A nanobody against an ABM domain-containing protein from Nitrospina

The surface this nanobody covers takes in a helical stretch, part of the neighbouring β-strands and a run of loop residues, and it mixes hydrophobic side chains with polar and charged ones. The target is an ABM domain-containing protein from Nitrospina, possibly just one domain of it. All structures and binding effects described here come from prediction rather than experiment.

Target sequence: MVTVGMNYKVINGKEETFENAFNNVLKVMAEMDGHTKTALYKDVNDPQQYLIVSDWNSEEAYNAFLNSDKFAGVVNWGKENILAGRPSHTVYRQ

Starting nanobody: QVQLVESGGGLVQVGGSLRLSCVVSGSVFNGFGIGWYRQAPGKRREMVADIDIYGFTEYAGSVKGRFTISRDNAKKTSYLQMNNVKPEDTGVYYCRLESLSTYWGQGTQVTVSS

A model of the two together, with the target as the first chain:
Amino acid sequence: MVTVGMNYKVINGKEETFENAFNNVLKVMAEMDGHTKTALYKDVNDPQQYLIVSDWNSEEAYNAFLNSDKFAGVVNWGKENILAGRPSHTVYRQ
Amino acid sequence: QVQLVESGGGLVQVGGSLRLSCVVSGSVFNGFGIGWYRQAPGKRREMVADIDIYGFTEYAGSVKGRFTISRDNAKKTSYLQMNNVKPEDTGVYYCRLESLSTYWGQGTQVTVSS
């Protein structure tokens, strides 16, 4: 089991767009083998700052999602339209 | 299994340019960041540059403005363009796949001559 936390800084005014994109990606993840849970958190003191926490049964399952066509499209779109800076992450293994 | 193969190393004159390549096989590529590291004799391996899945880059201060990292997802390849090289750039250059598990290449030697 692996848990991945990904921090995002969103362009001011694009917060709802990011949240809607997350909900669409969540539908994709919910259909994937090895996905268990994913949640989006917003920093109460910084409305542009988000954390996505994603739980997967294995590294292989998580890697399959990262390399899916649907996620690749979101990554390309997100860089140009939504993200204010480089995302950062922490990986926990259980 | 995942393999990373660096190429493009060799002898380069001070002030010259050299382009390194890292080809990744046995794994998907798009979902991982790529890092370049170097190690001079008797020194610790140090980060030189990295590029994430979104295309954001970071550089060591010693190479900023001289080196450029890029990636070509269709070719599963990362490039390190080394411009205006200095004697201190001499060393073995390694690429690293920035995945949940760490994968390293075998390294390619860069030697900067005066």
């Amino acid at each position: 089991m692996v848990t991945v936390g990904m921090n995002y800084k969103v362009i001011n005014g694009k917060e709802e767009t990011f949240e809607n994109a997350f909900n669409n990606v969540l539908k994709v993840m919910a259909e994937m083998d090895g996905h268990t849970k994913t949640a989006l958190y917003k920093d109460v003191n910084d409305p542009q700052q988000y954390l996505i926490v994603s739980d997967w049964n294995s590294e292989e399952a998580y890697n399959a999602f990262l390399n899916s066509d649907k996620f690749a499209g979101v990554v390309n779109w997100g860089k140009e339209n939504i993200l204010a800076g480089r995302p950062s992450h922490t990986v926990y293994r259980q | 299994q995942v393999q990373l193969v660096e190429s493009g190393g060799g002898l380069v004159q001070v002030g010259g340019s050299l382009r390194l390549s890292c080809v990744v096989s046995g794994s998907v590529f798009n979902g991982f960041g790529i890092g370049w590291y170097r190690q001079a004799p008797g020194k610790r391996r140090e980060m030189v540059a990295d590029i994430d899945i979104y295309g954001f880059t970071e550089y060591a201060g010693s190479v900023k403005g001289r080196f450029t990292i890029s990636r070509d997802n269709a070719k599963k390849t990362s490039y390190l363009q080394m411009n205006n090289v200095k004697p201190e750039d001499t060393g073995v250059y390694y690429c690293r796949l920035e995945s949940l598990s760490t994968y390293w290449g075998q390294g390619t030697q860069v030697t900067v001559s005066s």

Residues are numbered sequentially along each chain, not by an antibody scheme. Each design makes one swap in the template, meaning the best nanobody so far, and is compared with it.

1. What happens with leucine in place of Phe56, a CDR2 residue that lies against the target's Leu83, Gly85, Arg86 and Pro87? Computed binding goes down, and the starting template stays. No reliable bound structure emerges, but leucine, though hydrophobic, probably cannot cover this loop as a broad, flat ring does.

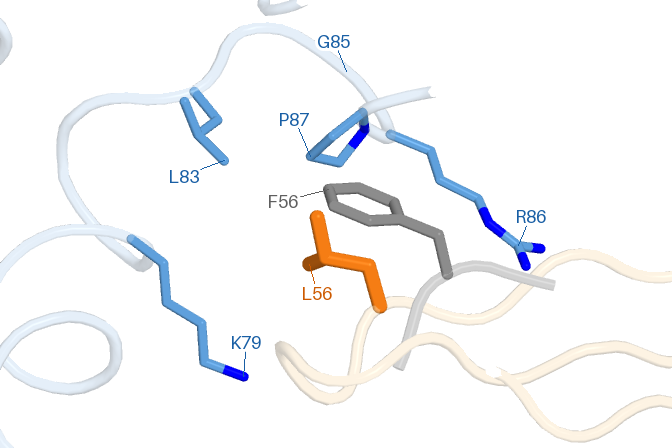
Leucine in place of Phe56 near target Leu83, Arg86 and Pro87, with the old side chain gray, the new one orange and target residues blue, as in all close-ups. The close-ups each come from a single predicted structure, whose polar contacts are dashed; the text goes by what most predictions agree on, which may be fewer bonds.

2. In CDR1, Phe32 rests against the target's Asn63. How does arginine fare in its place? This design scores below the template and is set aside. Its position on the target is uncertain; a flexible, charged chain may be a poor substitute for a rigid nonpolar ring here.

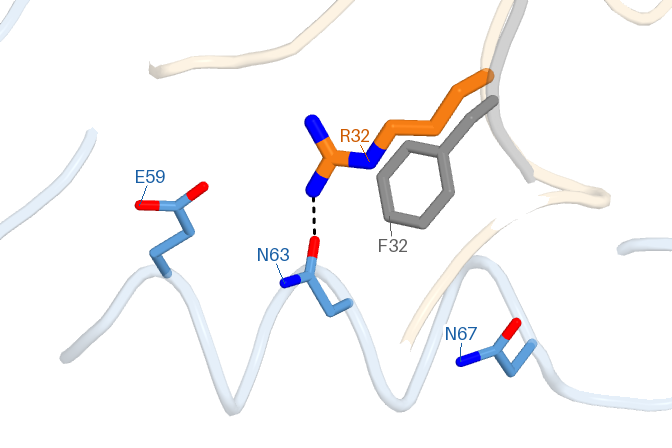
Arginine in place of Phe32, with target Glu59, Asn63 and Asn67.

3. Tyr54 in CDR2 hydrogen-bonds to the target's Tyr8, contacts Val75, Lys79, Leu83 and Pro87, and makes a backbone hydrogen bond with Lys79. What follows from phenylalanine in its place? The result is a poorer predicted binder, so tyrosine stays. No dependable pose is found, but since only the hydroxyl is removed, its bond to Tyr8 probably matters.

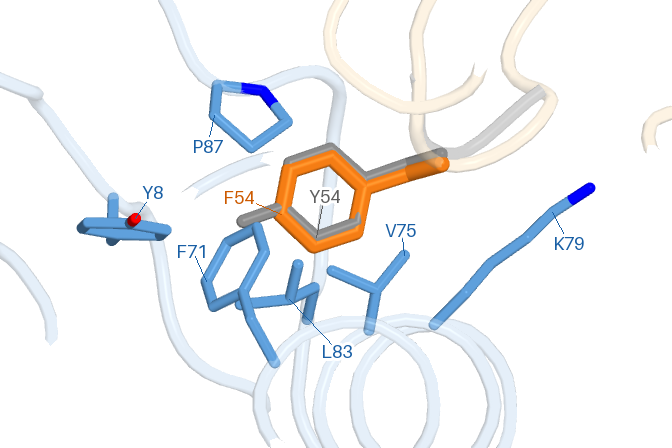
Phenylalanine in place of Tyr54, with target Tyr8, Val75, Lys79, Leu83 and Pro87.

4. What about glycine in place of Ser101, a CDR3 residue that hydrogen-bonds to the target's Glu59 through side chain and backbone? The modelled interface deteriorates, and serine is kept. The new contacts cannot be read with confidence. Glycine lacks a hydroxyl to offer the carboxylate and may also loosen the loop.

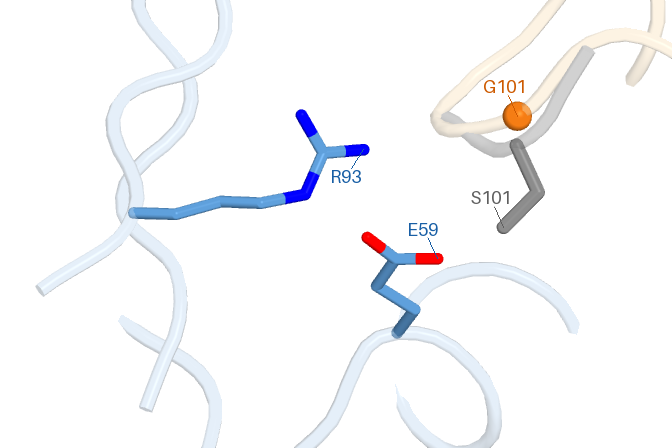
Glycine in place of Ser101, with target Glu59 and Arg93.

5. Next door, Leu100 sits against the target's Glu59, Tyr62 and Val91, with a backbone hydrogen bond to Arg93. What does glycine do in its place? Computed binding falls, leaving the template unchanged. The binding mode is unresolved, though deleting the side chain presumably empties a hydrophobic spot between helix and strand.

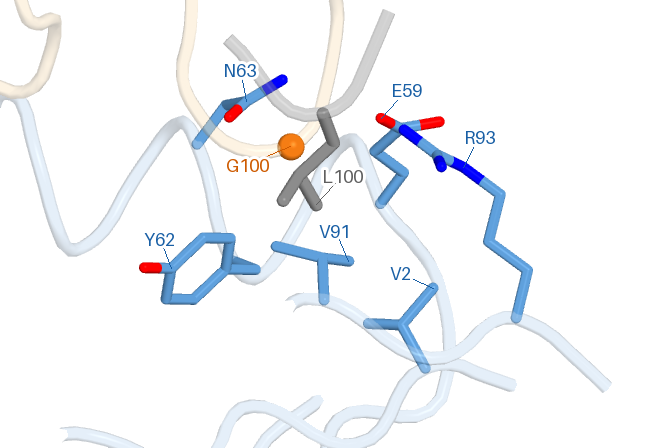
Glycine in place of Leu100, with target Glu59, Tyr62, Val91 and Arg93.

6. Gly31 in CDR1 makes a backbone hydrogen bond to the target's Asn67. How does lysine in its place compare? It scores far below the template and is dropped. No trustworthy complex is predicted. There may be little room beside the helix, or the loop may need a backbone shape that favors glycine.

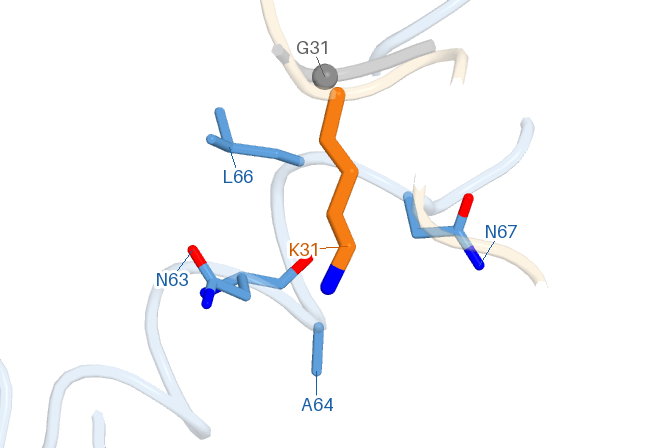
Lysine in place of Gly31, with target Asn63, Leu66 and Asn67.

7. What comes of tryptophan in place of Glu58, which lies against the target's Arg86 and forms a salt bridge with it? The design is a poorer predicted binder, and glutamate remains. With the pose in doubt, chemistry is the guide: an indole can stack on arginine but cannot balance its charge.

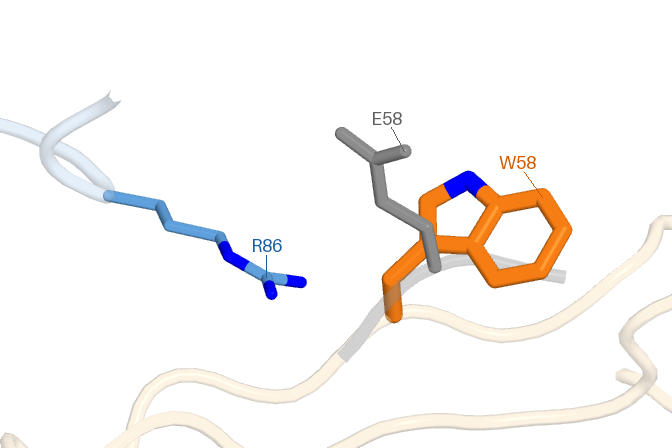
Tryptophan in place of Glu58, with target Arg86.

8. Ile53 in CDR2 touches the target's Phe71 and Val75. What is the effect of phenylalanine in its place? The modelled interface improves, and this design becomes the template. The ring meets the same partners, plausibly filling the hydrophobic patch more fully. CDR1 also shifts: Ser27 gains a backbone hydrogen bond to target Asn67 as Gly31 loses its own, Val28 moves from Asn67 to Asn63, Asn30 reaches Leu66, and Phe32 leaves Asn63. The benefit may therefore be partly indirect.

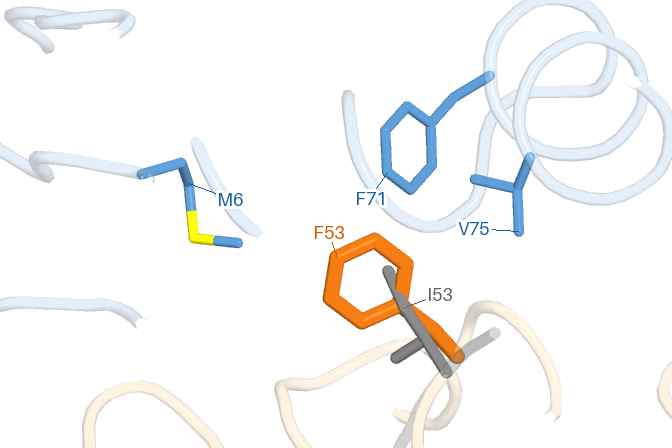
Phenylalanine in place of Ile53, with target Met6, Phe71 and Val75.

9. Leu100 now contacts the target's Val2 as well as Glu59, Tyr62 and Val91, and still bonds to Arg93. What does phenylalanine in its place bring? Computed binding is essentially unchanged, so the template keeps leucine. The ring preserves those contacts and adds target Val4 and Asn63, while the nanobody's Phe53 reaches Leu66. The site apparently wants a hydrophobic side chain without rewarding extra bulk.

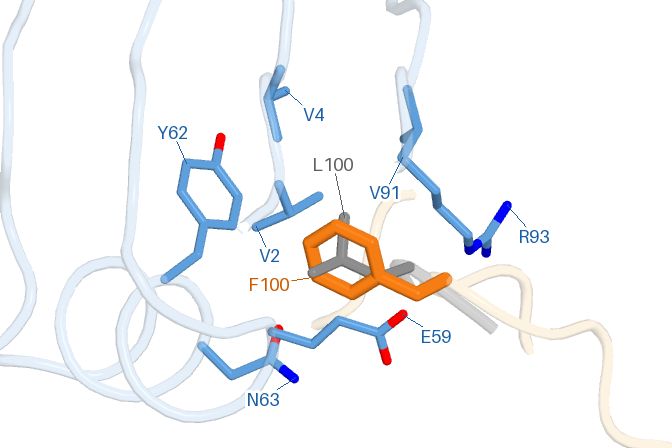
Phenylalanine in place of Leu100, with target Val2, Val4, Glu59, Tyr62, Asn63, Val91 and Arg93.

10. How does the design respond to asparagine in place of Val28, which leans on the target's Asn63? Computed binding drops sharply, and valine stays. The variant has no well-defined pose. One modest contact hardly explains so large a loss; perhaps the branched, nonpolar valine helps shape CDR1.

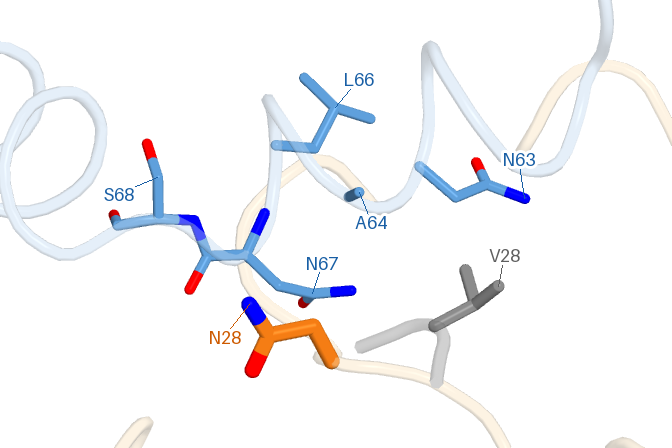
Asparagine in place of Val28, overlaid on the template's pose, with target Asn63, Leu66 and Asn67.

11. Phe56 now spans the target's Lys79, Leu83, Gly85, Arg86 and Pro87. What about glutamate in its place? This is a much poorer predicted binder and is not carried forward. It cannot be placed reliably on the target. Despite the positive charges nearby, the position seems to need broad nonpolar coverage, as the leucine swap also suggests.

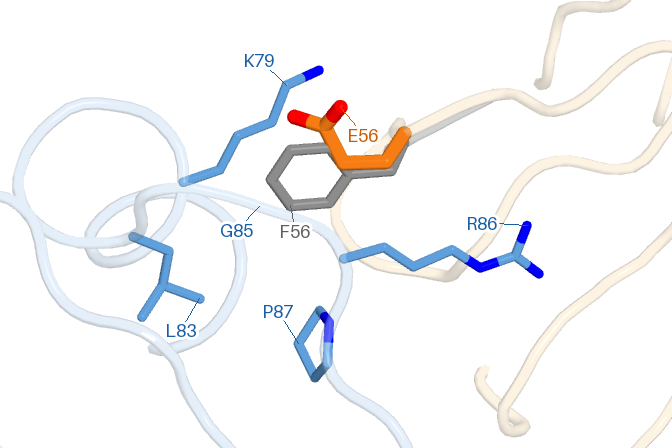
Glutamate in place of Phe56, with target Lys79, Leu83, Gly85, Arg86 and Pro87.

12. Asp50 in CDR2 forms a salt bridge with the target's Arg86. What happens with tyrosine in its place? The design scores far below the template, which retains aspartate. No convincing pose results. As at position 58, an aromatic ring displaces a carboxylate, probably costing charge pairing and perhaps crowding the arginine.

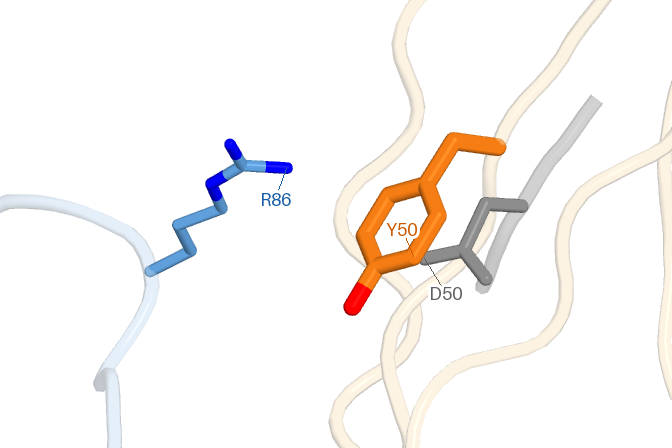
Tyrosine in place of Asp50, with target Arg86.

13. Phe29 in CDR1 only grazes the target's Asn67. What does tyrosine do in its place? Computed binding goes up greatly, making this the new template. Tyr29 forms a backbone hydrogen bond to Asn67, while Ser27 gives up its own. In CDR2, Tyr54 trades target Val75 for Trp77, and Phe56 reaches Ala84. The contacts show no direct role for the added hydroxyl, so a subtle reseating of the loops may be responsible.

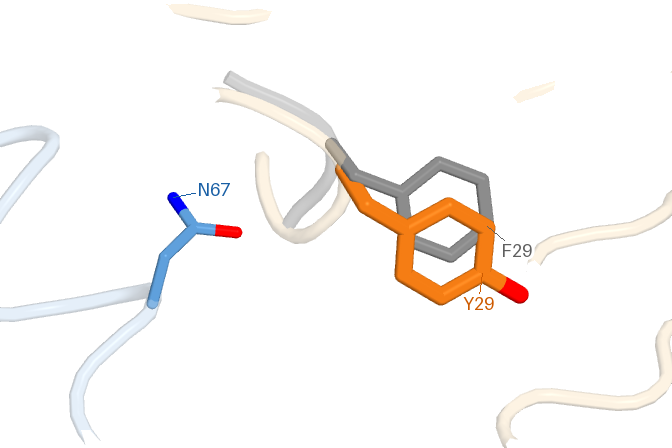
Tyrosine in place of Phe29, with target Asn67.

14. In this template, Phe32 nestles against the target's strand residues Val4, Met6, His89 and Val91. How does leucine fare in its place? The modelled interface deteriorates badly, and phenylalanine is kept. Leucine touches only Leu66 and His89. The nanobody's Asn30 loses its hold on Leu66, and Tyr54 slips from Trp77 back to Val75. New contacts from Leu100 to target Val4 and Ser101 to Glu59 do not compensate. Taken with the arginine swap, this suggests a need for the ring's size and shape.

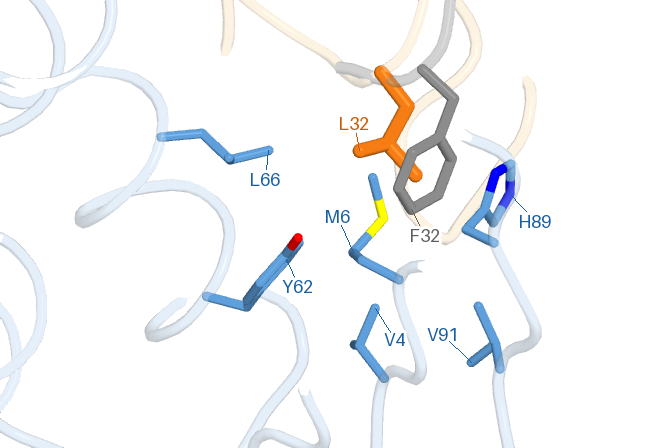
Leucine in place of Phe32, with target Val4, Met6, Leu66, His89 and Val91.

15. What follows from asparagine in place of Ser99, a CDR3 residue hydrogen-bonded to the target's Asn63? It makes a far poorer predicted binder, so serine stays. The amide loses that bond and merely brushes target Tyr62, Leu66 and His89. In CDR1, Tyr29 and Asn30 lose their backbone bonds to Asn67, and Asn30 leaves Leu66, although Ser27 and Asn30 make other contacts with Asn67 and Phe32 returns to Asn63. The larger side chain probably disturbs a close fit.

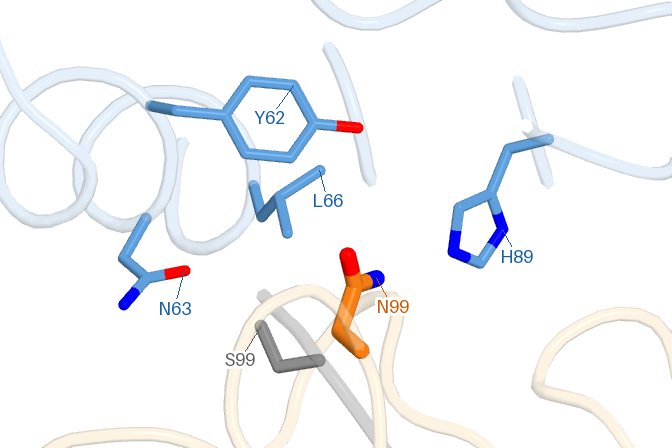
Asparagine in place of Ser99, with target Tyr62, Asn63, Leu66 and His89.

16. Phe56 covers the target's Lys79 and the stretch from Leu83 to Pro87. What is the effect of threonine in its place? Computed binding goes down steeply, and the template stands. Threonine reaches only Arg86, and the nanobody's Tyr54 loses touch with target Trp77. Like leucine and glutamate, it seems unable to supply the flat surface this loop favors.

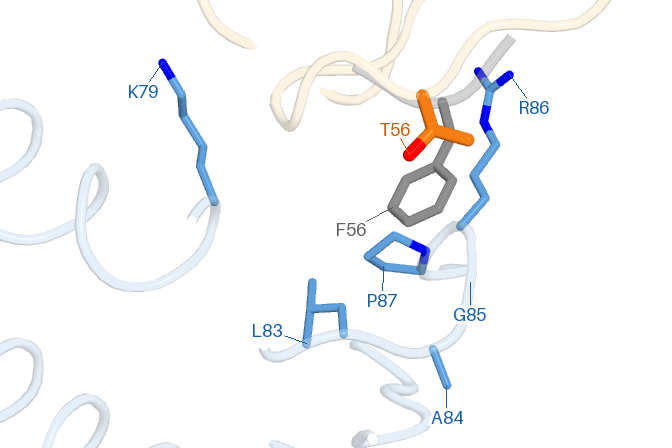
Threonine in place of Phe56, with target Lys79, Leu83, Ala84, Gly85, Arg86 and Pro87.

The best overall is design 13, which carries phenylalanine in place of Ile53 and tyrosine in place of Phe29. It is a far better predicted binder than the starting nanobody, though its interface is modelled with only moderate confidence.

Final nanobody: QVQLVESGGGLVQVGGSLRLSCVVSGSVYNGFGIGWYRQAPGKRREMVADIDFYGFTEYAGSVKGRFTISRDNAKKTSYLQMNNVKPEDTGVYYCRLESLSTYWGQGTQVTVSS

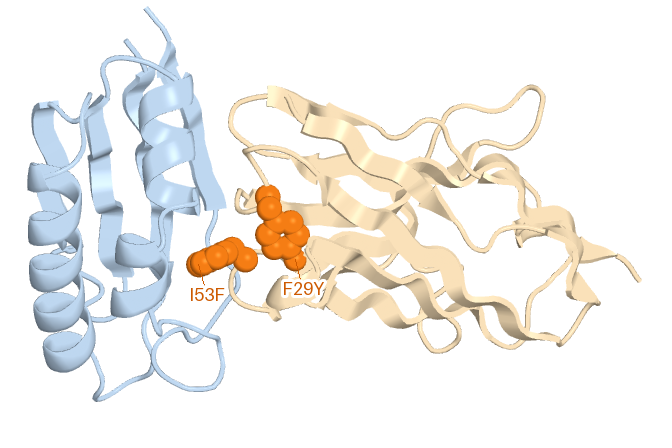
The whole final complex, with the target pale blue, the nanobody pale orange and the side chains that differ from the start as orange spheres.

On this target, the predictions favor aromatic rings at several nanobody positions: Phe32 on the strands around target Val4 and Met6, Phe53 on Phe71 and Val75, Tyr54 with its hydroxyl toward Tyr8, and Phe56 across the Leu83 to Pro87 loop. They favor acidic side chains around target Arg86, supplied by Asp50, Glu58 and the untested Asp52. Along the helix bearing target Asn63 and Asn67, the preferred nanobody residues are Val28, Tyr29, Gly31 and a small, hydrogen-bonding Ser99. Position 100 needs a hydrophobic side chain, with leucine and phenylalanine about equal. The computed results argue against giving up the rings at 32 and 56, removing the hydroxyl at 54, trading the acids for aromatics, making 28 polar, enlarging 31 or 99, and cutting 100 or 101 back to glycine.